Designing an antibody Fv against a DUF6881 domain

A phenylalanine on a strand of the target, grouped with a tryptophan and a tyrosine, marked a hydrophobic patch bordered by acidic loops. The target was a DUF6881 domain-containing protein from Actinomycetes, and the binder was an antibody Fv. All structures were modeled, so every effect on binding described here is a prediction, not a measurement.

Target sequence: MEYIRVDWIHELEDEPVTYLSEIGEGRYEIRKVQIFRDGRTEWADAEHETATVGLSEIPFLSLEEIDSQSEFVSSLISAEDFEQAWIRARES

Starting Fv: VH: EVQLQESGPGLVKPGGSLSLSCAASGFTFSRNQMSWVRQTPERGLEWVAYIGKRGRTTYAPSTVKGRFTVSRDNAKNTLYLQMNSLTSEDTAVYYCAAKADTPFLPFYYWGQGTLVTVSS VL: DIQMTQSPASLSASVGDRVTITCRASENIYYDLAWYQQKPGKSPKLLVYNAAFLEEGVPSRFSGSGSGTDFSLTISSLQPEDFATYYCQHYDSATYTFGSGTKLEIK

Backbone model:
């Protein structure tokens, strides 16, 4: 399991600013948390997807490939940090 | 398998209007960002309009200034382009295009293109 | 508005040649550039994204390079199937700008 944080640098009001992803076999996303500028969150897993949040339908790029884009900055996070964010998103 | 299919070709007189549609399948349409791109032999590929998954729209400023409107119907998996006040300069092949639902994953899918002819 | 200046407009070369196509942005676009190939009667096909990363299935004779304002696409050994028009494209999350295209003709 790999846990990835991607920060999206933009001025939009209604798009997430942070993506937290749990990456499984084949680099497919198995859980996701999206965090907006005002702190609200959206989350997804294999059994919960909506019109605005869902698991990636393609494998994740490497951190290097994500970072090559000027709007995005990626980093690894711990499983513990991901799980805390996951629990918080589910409670909202 | 991902498929994007534009409505059939159109012929319209200058000053007229035309609505294009693009039917999508093979991916979760409601979460994808959509664009219209057009092409002429003289100017090549030219981006026309964008609509995000949450409905935010952006238009190429010099090309479509107030004349074109992009919209989507997520229940029908269909993208639309309403084109008004058409001139011969709007004659082009029009493509619909989709970007993957995660904004940092830079994949595009393209339709086959549809010819719009604006002629007397 | 960001403008993309692509050169040359057309290019004639022989099978086996090394060819380079360039694209210049009017301001710093970092690595936010793609290259497309388009054959007559077909829709564009992505070759390179983020300036230098090859799309799945693209032959290794293609390579992209550059950053900032100056970018290039190189075909190390031209093949007959590479006869096409090539476009660079700048993109961000909501807007896109294409270069004017380079038509590659085989002698």
């Amino acid at each position: 399991m790999e846990y990835i944080r991607v920060d999206w640098i933009h001025e939009l009001e209604d798009e997430p600013v942070t993506y937290l992803s749990e990456i499984g076999e084949g680099r497919y996303e198995i859980r996701k948390v999206q965090i907006f500028r005002d702190g609200r969150t959206e989350w997804a897993d294999a059994e919960h997807e909506t019109a605005t949040v869902g698991l990636s339908e393609i494998p994740f790029l490497s951190l290097e490939e994500i970072d090559s884009q000027s709007e995005f900055v990626s980093s690894l996070i711990s499983a513990e940090d991901f799980e805390q964010a996951w629990i918080r998103a589910r409670e909202s | 398998e991902v498929q994007l299919q534009e409505s059939g070709p159109g012929l319209v007189k200058p000053g007229g209007s035309l609505s294009l549609s693009c039917a999508a399948s093979g991916f979760t349409f409601s979460r994808n960002q959509m664009s219209w791109v057009r092409q002429t032999p003289e100017r090549g590929l030219e981006w026309v309009a964008y609509i995000g998954k949450r409905g935010r729209t952006t238009y190429a400023p010099s090309t479509v200034k107030g004349r074109f409107t992009v919209s989507r119907d997520n229940a029908k998996n269909t993208l639309y382009l309403q084109m008004n006040s058409l001139t011969s300069e709007d004659t082009a092949v029009y493509y619909c295009a989709a970007k993957a639902d995660t904004p940092f994953l830079p994949f595009y899918y393209w339709g086959q293109g549809t010819l719009v002819t604006v002629s007397s | 508005d960001i403008q993309m200046t692509q050169s040359p407009a057309s290019l004639s070369a022989s099978v086996g040649d090394r060819v380079t196509i360039t694209c210049r942005a009017s301001e710093n676009i970092y690595y936010d550039l793609a290259w497309y190939q388009q054959k007559p009667g077909k829709s564009p096909k992505l070759l390179v994204y983020n300036a230098a990363f090859l799309e799945e299935g693209v032959p290794s004779r293609f390579s992209g390079s550059g950053s900032g304002t100056d970018f290039s696409l190189t075909i190390s050994s031209l093949q007959p199937e590479d006869f096409a028009t090539y476009y660079c494209q700048h993109y961000d999350s909501a807007t896109y700008t294409f270069g004017s295209g380079t038509k590659l003709e085989i002698k």

Numbering runs sequentially along each chain, not by an antibody scheme. In the starting model, heavy-chain P103 and F104 in CDR-H3 lay against that phenylalanine, target F72, and its neighbors. Heavy-chain R31 and R54 formed salt bridges with target glutamates, while the light chain followed the target from E64 to E71. Each mutant was made from the best design so far and compared with it.

The first mutant carried light-chain Y31G, in CDR-L1. On this prediction, the swap would make binding stronger. Tyrosine and glycine each only grazed target S68, so the contacts did not explain the gain, although glycine may have let the loop settle more easily. The swap was carried forward.

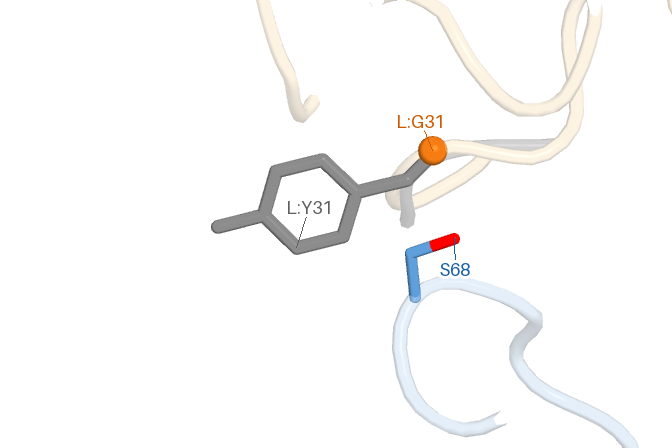
Light-chain Y31G near target S68, with the old side chain in gray, the new one in orange and target residues in blue. Throughout, dashed lines are the polar contacts of just the one model drawn; the text goes by what most predictions agree on, which may be fewer bonds.

Heavy-chain R56N, in CDR-H2, gave no change in predicted binding. The arginine had rested against target L12, whereas the asparagine merely brushed E15. That contact with L12 appeared dispensable, and the swap was not kept.

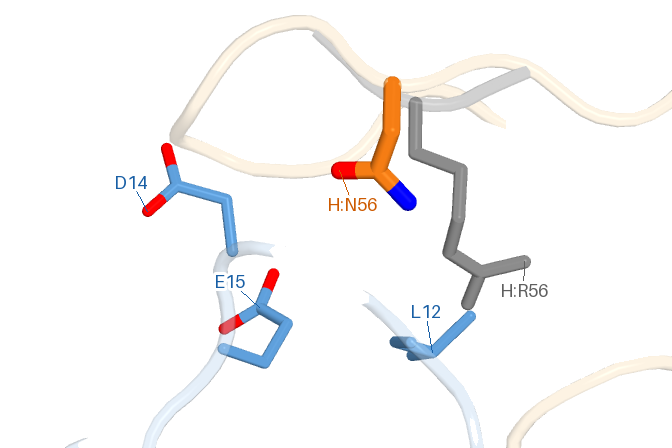
Heavy-chain R56N with target L12, D14 and E15.

With light-chain N50D, in CDR-L2, the binder was expected to bind less avidly. The aspartate retained a hydrogen bond to target S68 and contact with Q69 but lost the bond to the E65 backbone. An asparagine amide can donate to a backbone carbonyl and a carboxylate cannot, which probably mattered along this acidic helix. The asparagine stayed.

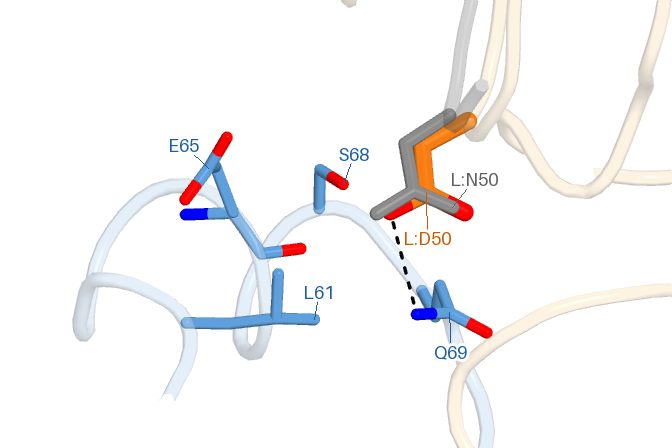
Light-chain N50D with target L61, E65, S68 and Q69.

Once heavy-chain R54D, R56S and F104Y and light-chain Y30S were made together, the modeled interaction was strengthened. Heavy-chain Y104 kept the phenylalanine's contacts with target V6, F60, I66 and F72 and its backbone hydrogen bond to Q69, and it also reached L61. Heavy-chain D54 gave up the arginine's salt bridges to target E15 and E42 and sat against D14, while both new serines made only glancing contact.

Nearby, heavy-chain Q33 gained a hydrogen bond to target E15, and heavy-chain K53 a backbone bond to D14. Heavy-chain T28 lost its bond to target E57, and heavy-chain R31 its salt bridges to E49 and E57. This mutant alone could not apportion the credit, and all four swaps were carried forward.

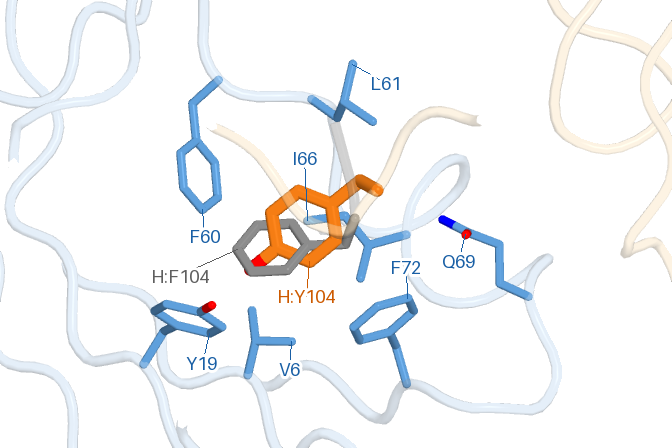
Heavy-chain F104Y among target V6, Y19, F60, L61, I66, Q69 and F72.

Light-chain D32S, in CDR-L1, was predicted to be affinity-neutral. The aspartate's hydrogen bonds to the backbone and side chain of target S70 disappeared, but light-chain S30 and N50 formed new ones to the S68 backbone and Q69, respectively. These may have compensated. The swap was not adopted.

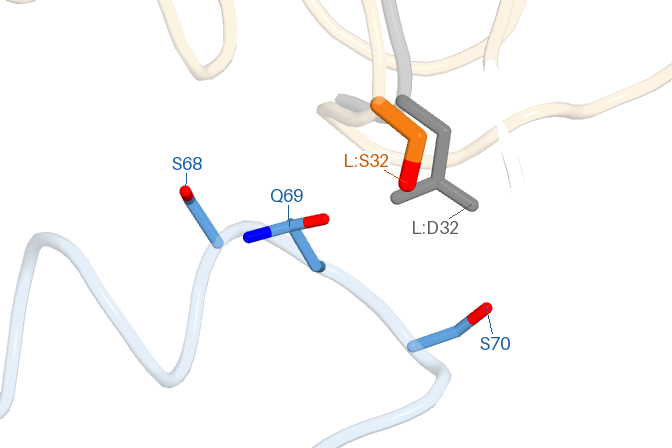
Light-chain D32S beside target S68, Q69 and S70.

The reversion heavy-chain D54R can be thought of as a downgrade to predicted binding. The arginine again bonded to the target D14 backbone, lay against F36 and T52 and formed a salt bridge with E42, but heavy-chain K53 lost its backbone bond to D14. Aspartate was thus preferred in this background despite its like-charged neighbor, perhaps because the shorter side chain let CDR-H2 seat better, and it was retained.

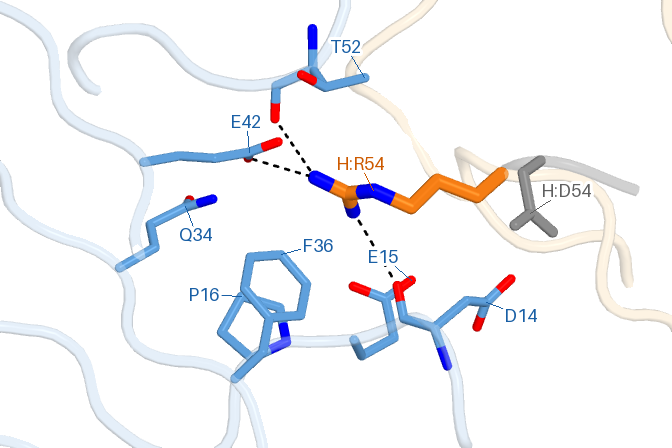
Heavy-chain D54R with target D14, E15, F36, E42 and T52.

The next mutant combined heavy-chain R31T, K53V and P103Y with light-chain Y49L. On this prediction, the set would make binding much weaker. The pose shifted, with heavy-chain Y103 taking over much of the hydrophobic patch and heavy-chain Y104 losing target V6 and F60. Heavy-chain T31 covered less of the target loop from T50 to G54, heavy-chain V53 lacked the lysine's salt bridge to E15, and light-chain L49, in the framework, lacked the tyrosine's hydrogen bond to E65. Competition between adjacent tyrosines was plausible, but no swap could be singled out, and none was kept.

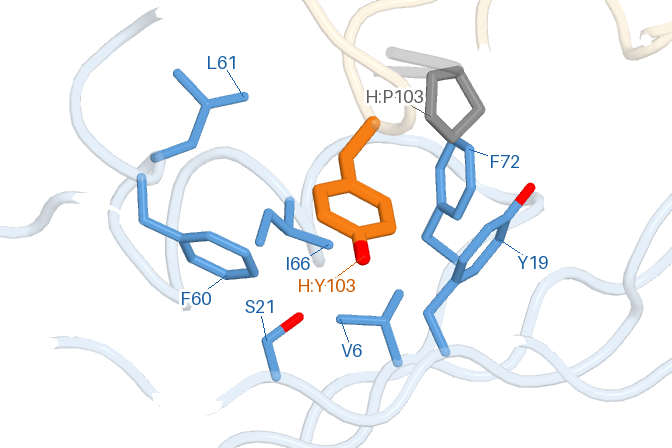
Heavy-chain P103Y with target V6, Y19, F60, L61, I66 and F72.

Heavy-chain Y104D produced a far worse binder in the model. The tyrosine had touched target V6, F60, L61, I66 and F72; the aspartate kept only F72, lost the backbone bond to Q69 and brought a negative charge close to E71. A small charged group presumably could not replace an aromatic ring in so hydrophobic a pocket. The tyrosine remained.

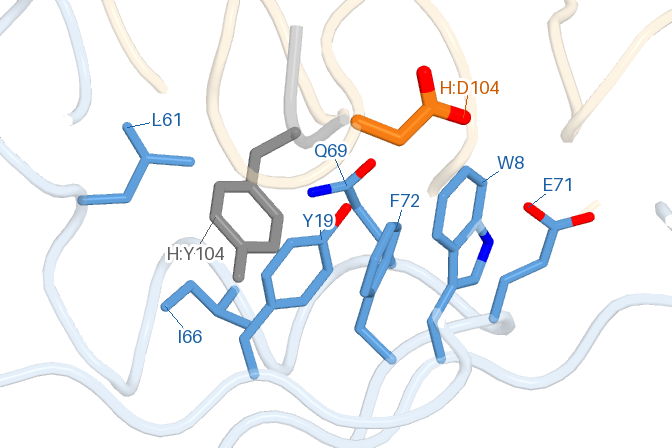
Heavy-chain Y104D with target L61, I66, Q69, E71 and F72.

With heavy-chain Y50R, in CDR-H2, the Fv was expected to bind about as before. Both residues only skimmed target L12, although heavy-chain Q33 and K53 each lost a contact with E15. The position seemed peripheral, and the swap was set aside.

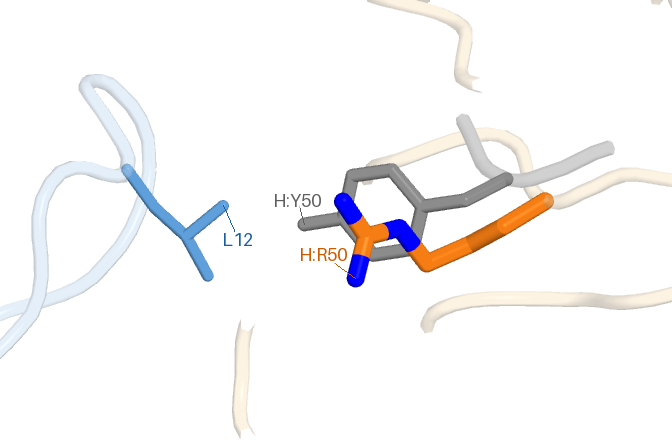
Heavy-chain Y50R near target L12.

Once light-chain Y91I was made in CDR-L3, the predicted interaction was severely undermined. The tyrosine had only brushed target Q69, and the isoleucine made no consistent contact, so direct contacts hardly explained the size of the loss. Heavy-chain K53 also lost its backbone bond to target D14, hinting that the ring helped organize the binder's loops. The tyrosine was kept.

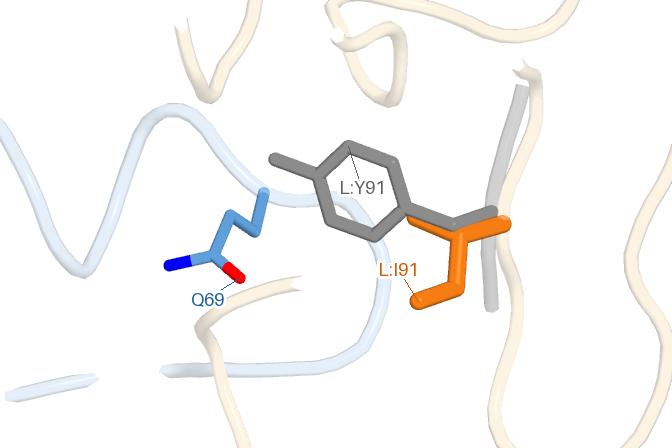
Light-chain Y91I near target Q69.

Heavy-chain S30I, in CDR-H1, was computed to be affinity-reducing and was discarded. Isoleucine still lay against target A51 but lost the serine's hydrogen bond to its backbone. Added hydrophobic bulk apparently did not make up for the hydroxyl.

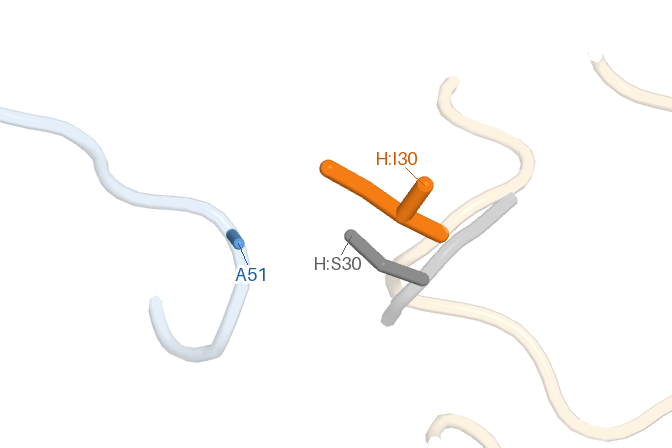
Heavy-chain S30I beside target A51.

Heavy-chain S30T with light-chain G31A, Y91R and S93D amounted to a large downgrade to predicted binding. Heavy-chain T30 preserved the bond to target A51, but light-chain A31 lost a backbone-to-backbone bond with S68 that the glycine made in the best design so far. Light-chain R91 gained a salt bridge to target E71, while light-chain D93 replaced the serine's hydrogen bonds to E71 with a like charge. Losing the light-chain Y91 ring may again have contributed, but the effects could not be separated, and the set was dropped.

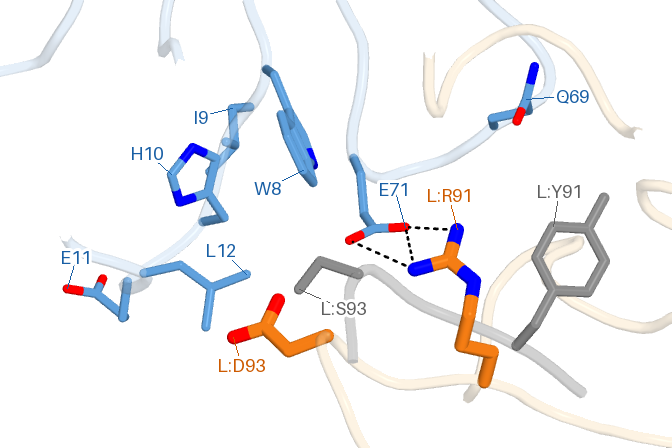
Light-chain S93D and Y91R with target W8, H10, L12, Q69 and E71.

Another mutant joined heavy-chain S56G and D101S to light-chain D92L and A94L. On this prediction, binding would be much weaker. Heavy-chain S101 bonded to the target E57 backbone, light-chain L94 settled against L12, and like-charge pairings with E57 and E71 were removed. Against this, heavy-chain G56 had no regular contact, and light-chain S93 lost a hydrogen bond to target E71. These changes did not account for so large a loss, and the set was not kept.

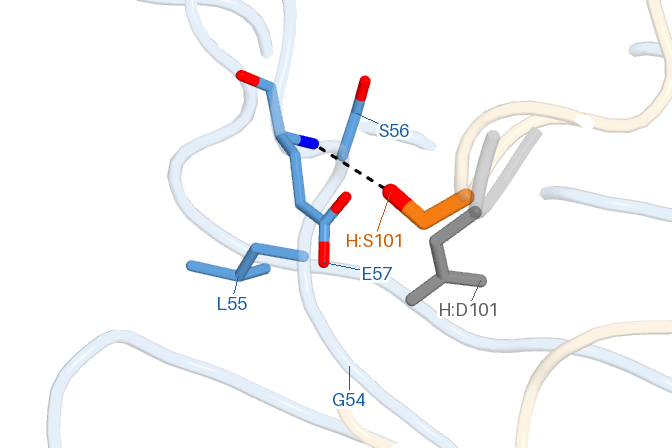
Heavy-chain D101S with target G54, L55, S56 and E57.

Heavy-chain S30M gave a worse binder by prediction. Like isoleucine, methionine touched target A51 without bonding to its backbone. That a branched and a flexible side chain fared alike supported a role for the hydroxyl, and the serine stayed.

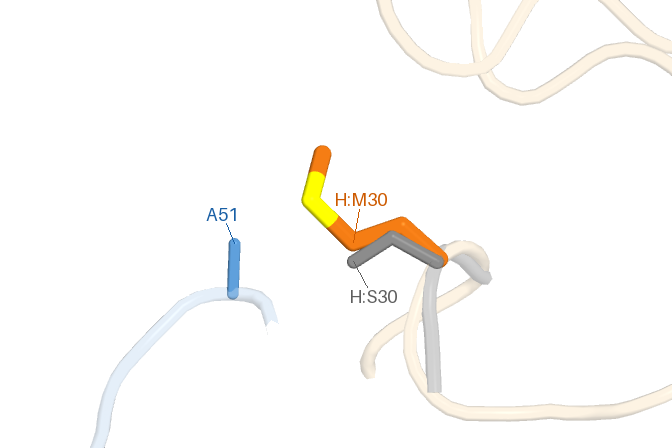
Heavy-chain S30M beside target A51.

With light-chain S93V, in CDR-L3, the modeled Fv bound much as before. Valine gave up the serine's hydrogen bonds to target E71 and its contact with W8, but nestled against H10, L12 and E71. This packing may have offset the lost bonds. The swap was not carried forward.

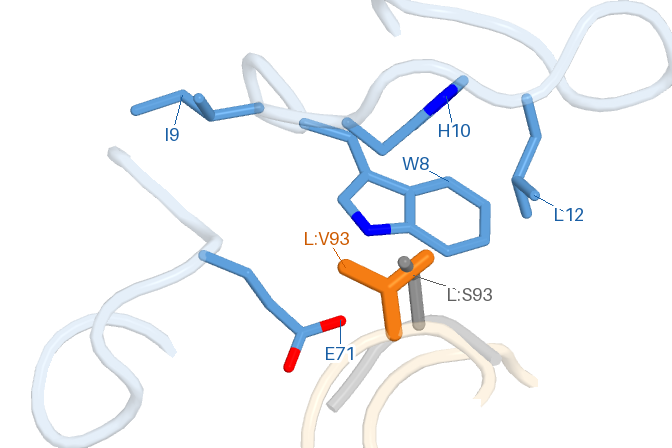
Light-chain S93V with target W8, H10, L12 and E71.

Once heavy-chain R31N and D54R and light-chain G31Y and D92Y were combined, the predicted interaction was badly undermined. The model could not place the binder reliably, so no new contacts could be read. Two of the swaps reversed earlier ones, and another removed the arginine that lay along target T50 to G54, but their shares of the loss were unknown. None was retained.

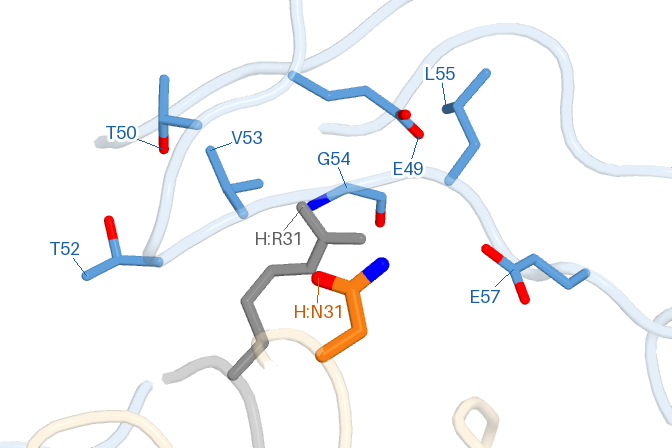
Heavy-chain R31N with target E49, T50, T52, V53, G54 and E57.

Heavy-chain D101H, in CDR-H3, was predicted to be affinity-reducing. Histidine replaced a like-charge pairing with target E57 by a hydrogen bond and close contact, so the interface did not explain the result. The aspartate, which was kept, may have helped shape its own loop.

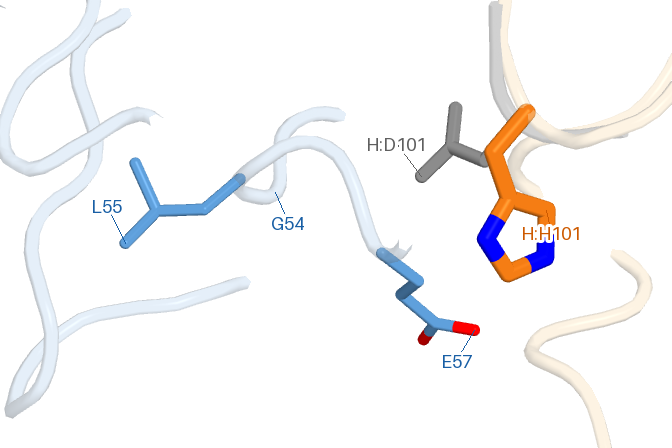
Heavy-chain D101H with target G54, L55 and E57.

Light-chain S93K can be regarded as a downgrade to predicted binding. Lysine touched target H10 and E71 and kept the backbone bond to E71, but it formed no salt bridge and lost the side-chain bond and the contacts with W8 and L12. Since valine had been tolerated without either bond, the lysine's length or charge seemed the likelier cause. The serine stayed.

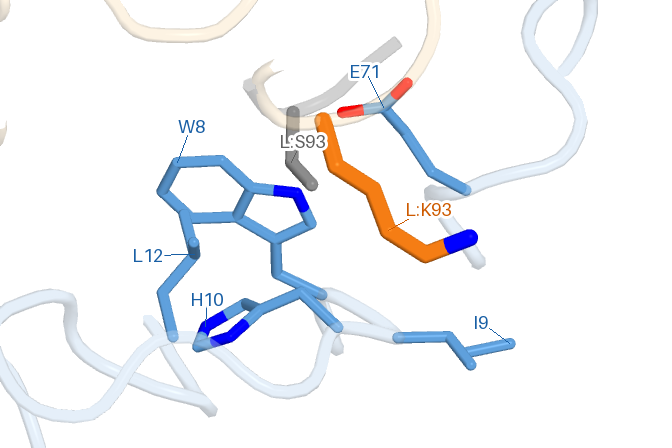
Light-chain S93K with target W8, H10, L12 and E71.

The best design overall was therefore the fourth mutant, carrying heavy-chain R54D, R56S and F104Y and light-chain Y30S and Y31G. It was predicted to bind far better than the starting Fv, with moderate confidence in the modeled interface.

Final Fv: VH: EVQLQESGPGLVKPGGSLSLSCAASGFTFSRNQMSWVRQTPERGLEWVAYIGKDGSTTYAPSTVKGRFTVSRDNAKNTLYLQMNSLTSEDTAVYYCAAKADTPYLPFYYWGQGTLVTVSS VL: DIQMTQSPASLSASVGDRVTITCRASENISGDLAWYQQKPGKSPKLLVYNAAFLEEGVPSRFSGSGSGTDFSLTISSLQPEDFATYYCQHYDSATYTFGSGTKLEIK

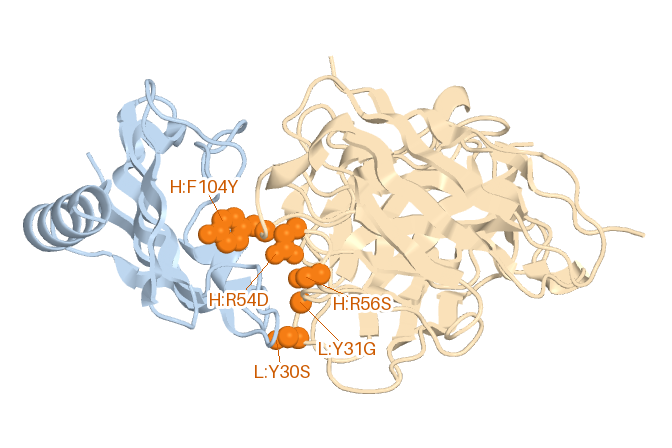
The final complex, with the target in pale blue, the binder in pale orange and side chains that differ from the start as orange spheres.

Taken together, the predictions favored an aromatic ring at heavy-chain 104, filling the pocket of target V6, F60, L61, I66 and F72, with heavy-chain P103 lying against W8 and Y19. Around this center, they favored hydrogen bonds to the target backbone: from serine at heavy-chain 30 to A51, from asparagine at light-chain 50 to E65, and from glycine at light-chain 31 to S68. They also favored tyrosine at light-chain 91, despite its slight contact, and a compact serine or valine at light-chain 93. Heavy-chain R31 and K53 and light-chain Y49 made substantial contacts but were never tested singly, while heavy-chain 50 and 56 and light-chain 32 tolerated the single swaps tried.

The predictions argued against aspartate at heavy-chain 104 or light-chain 50, hydrophobic replacements at heavy-chain 30, and isoleucine at light-chain 91. They also argued against choosing residues by charge alone. Although the site was acidic, aspartate outperformed arginine at heavy-chain 54 and histidine at heavy-chain 101, and serine outperformed lysine at light-chain 93.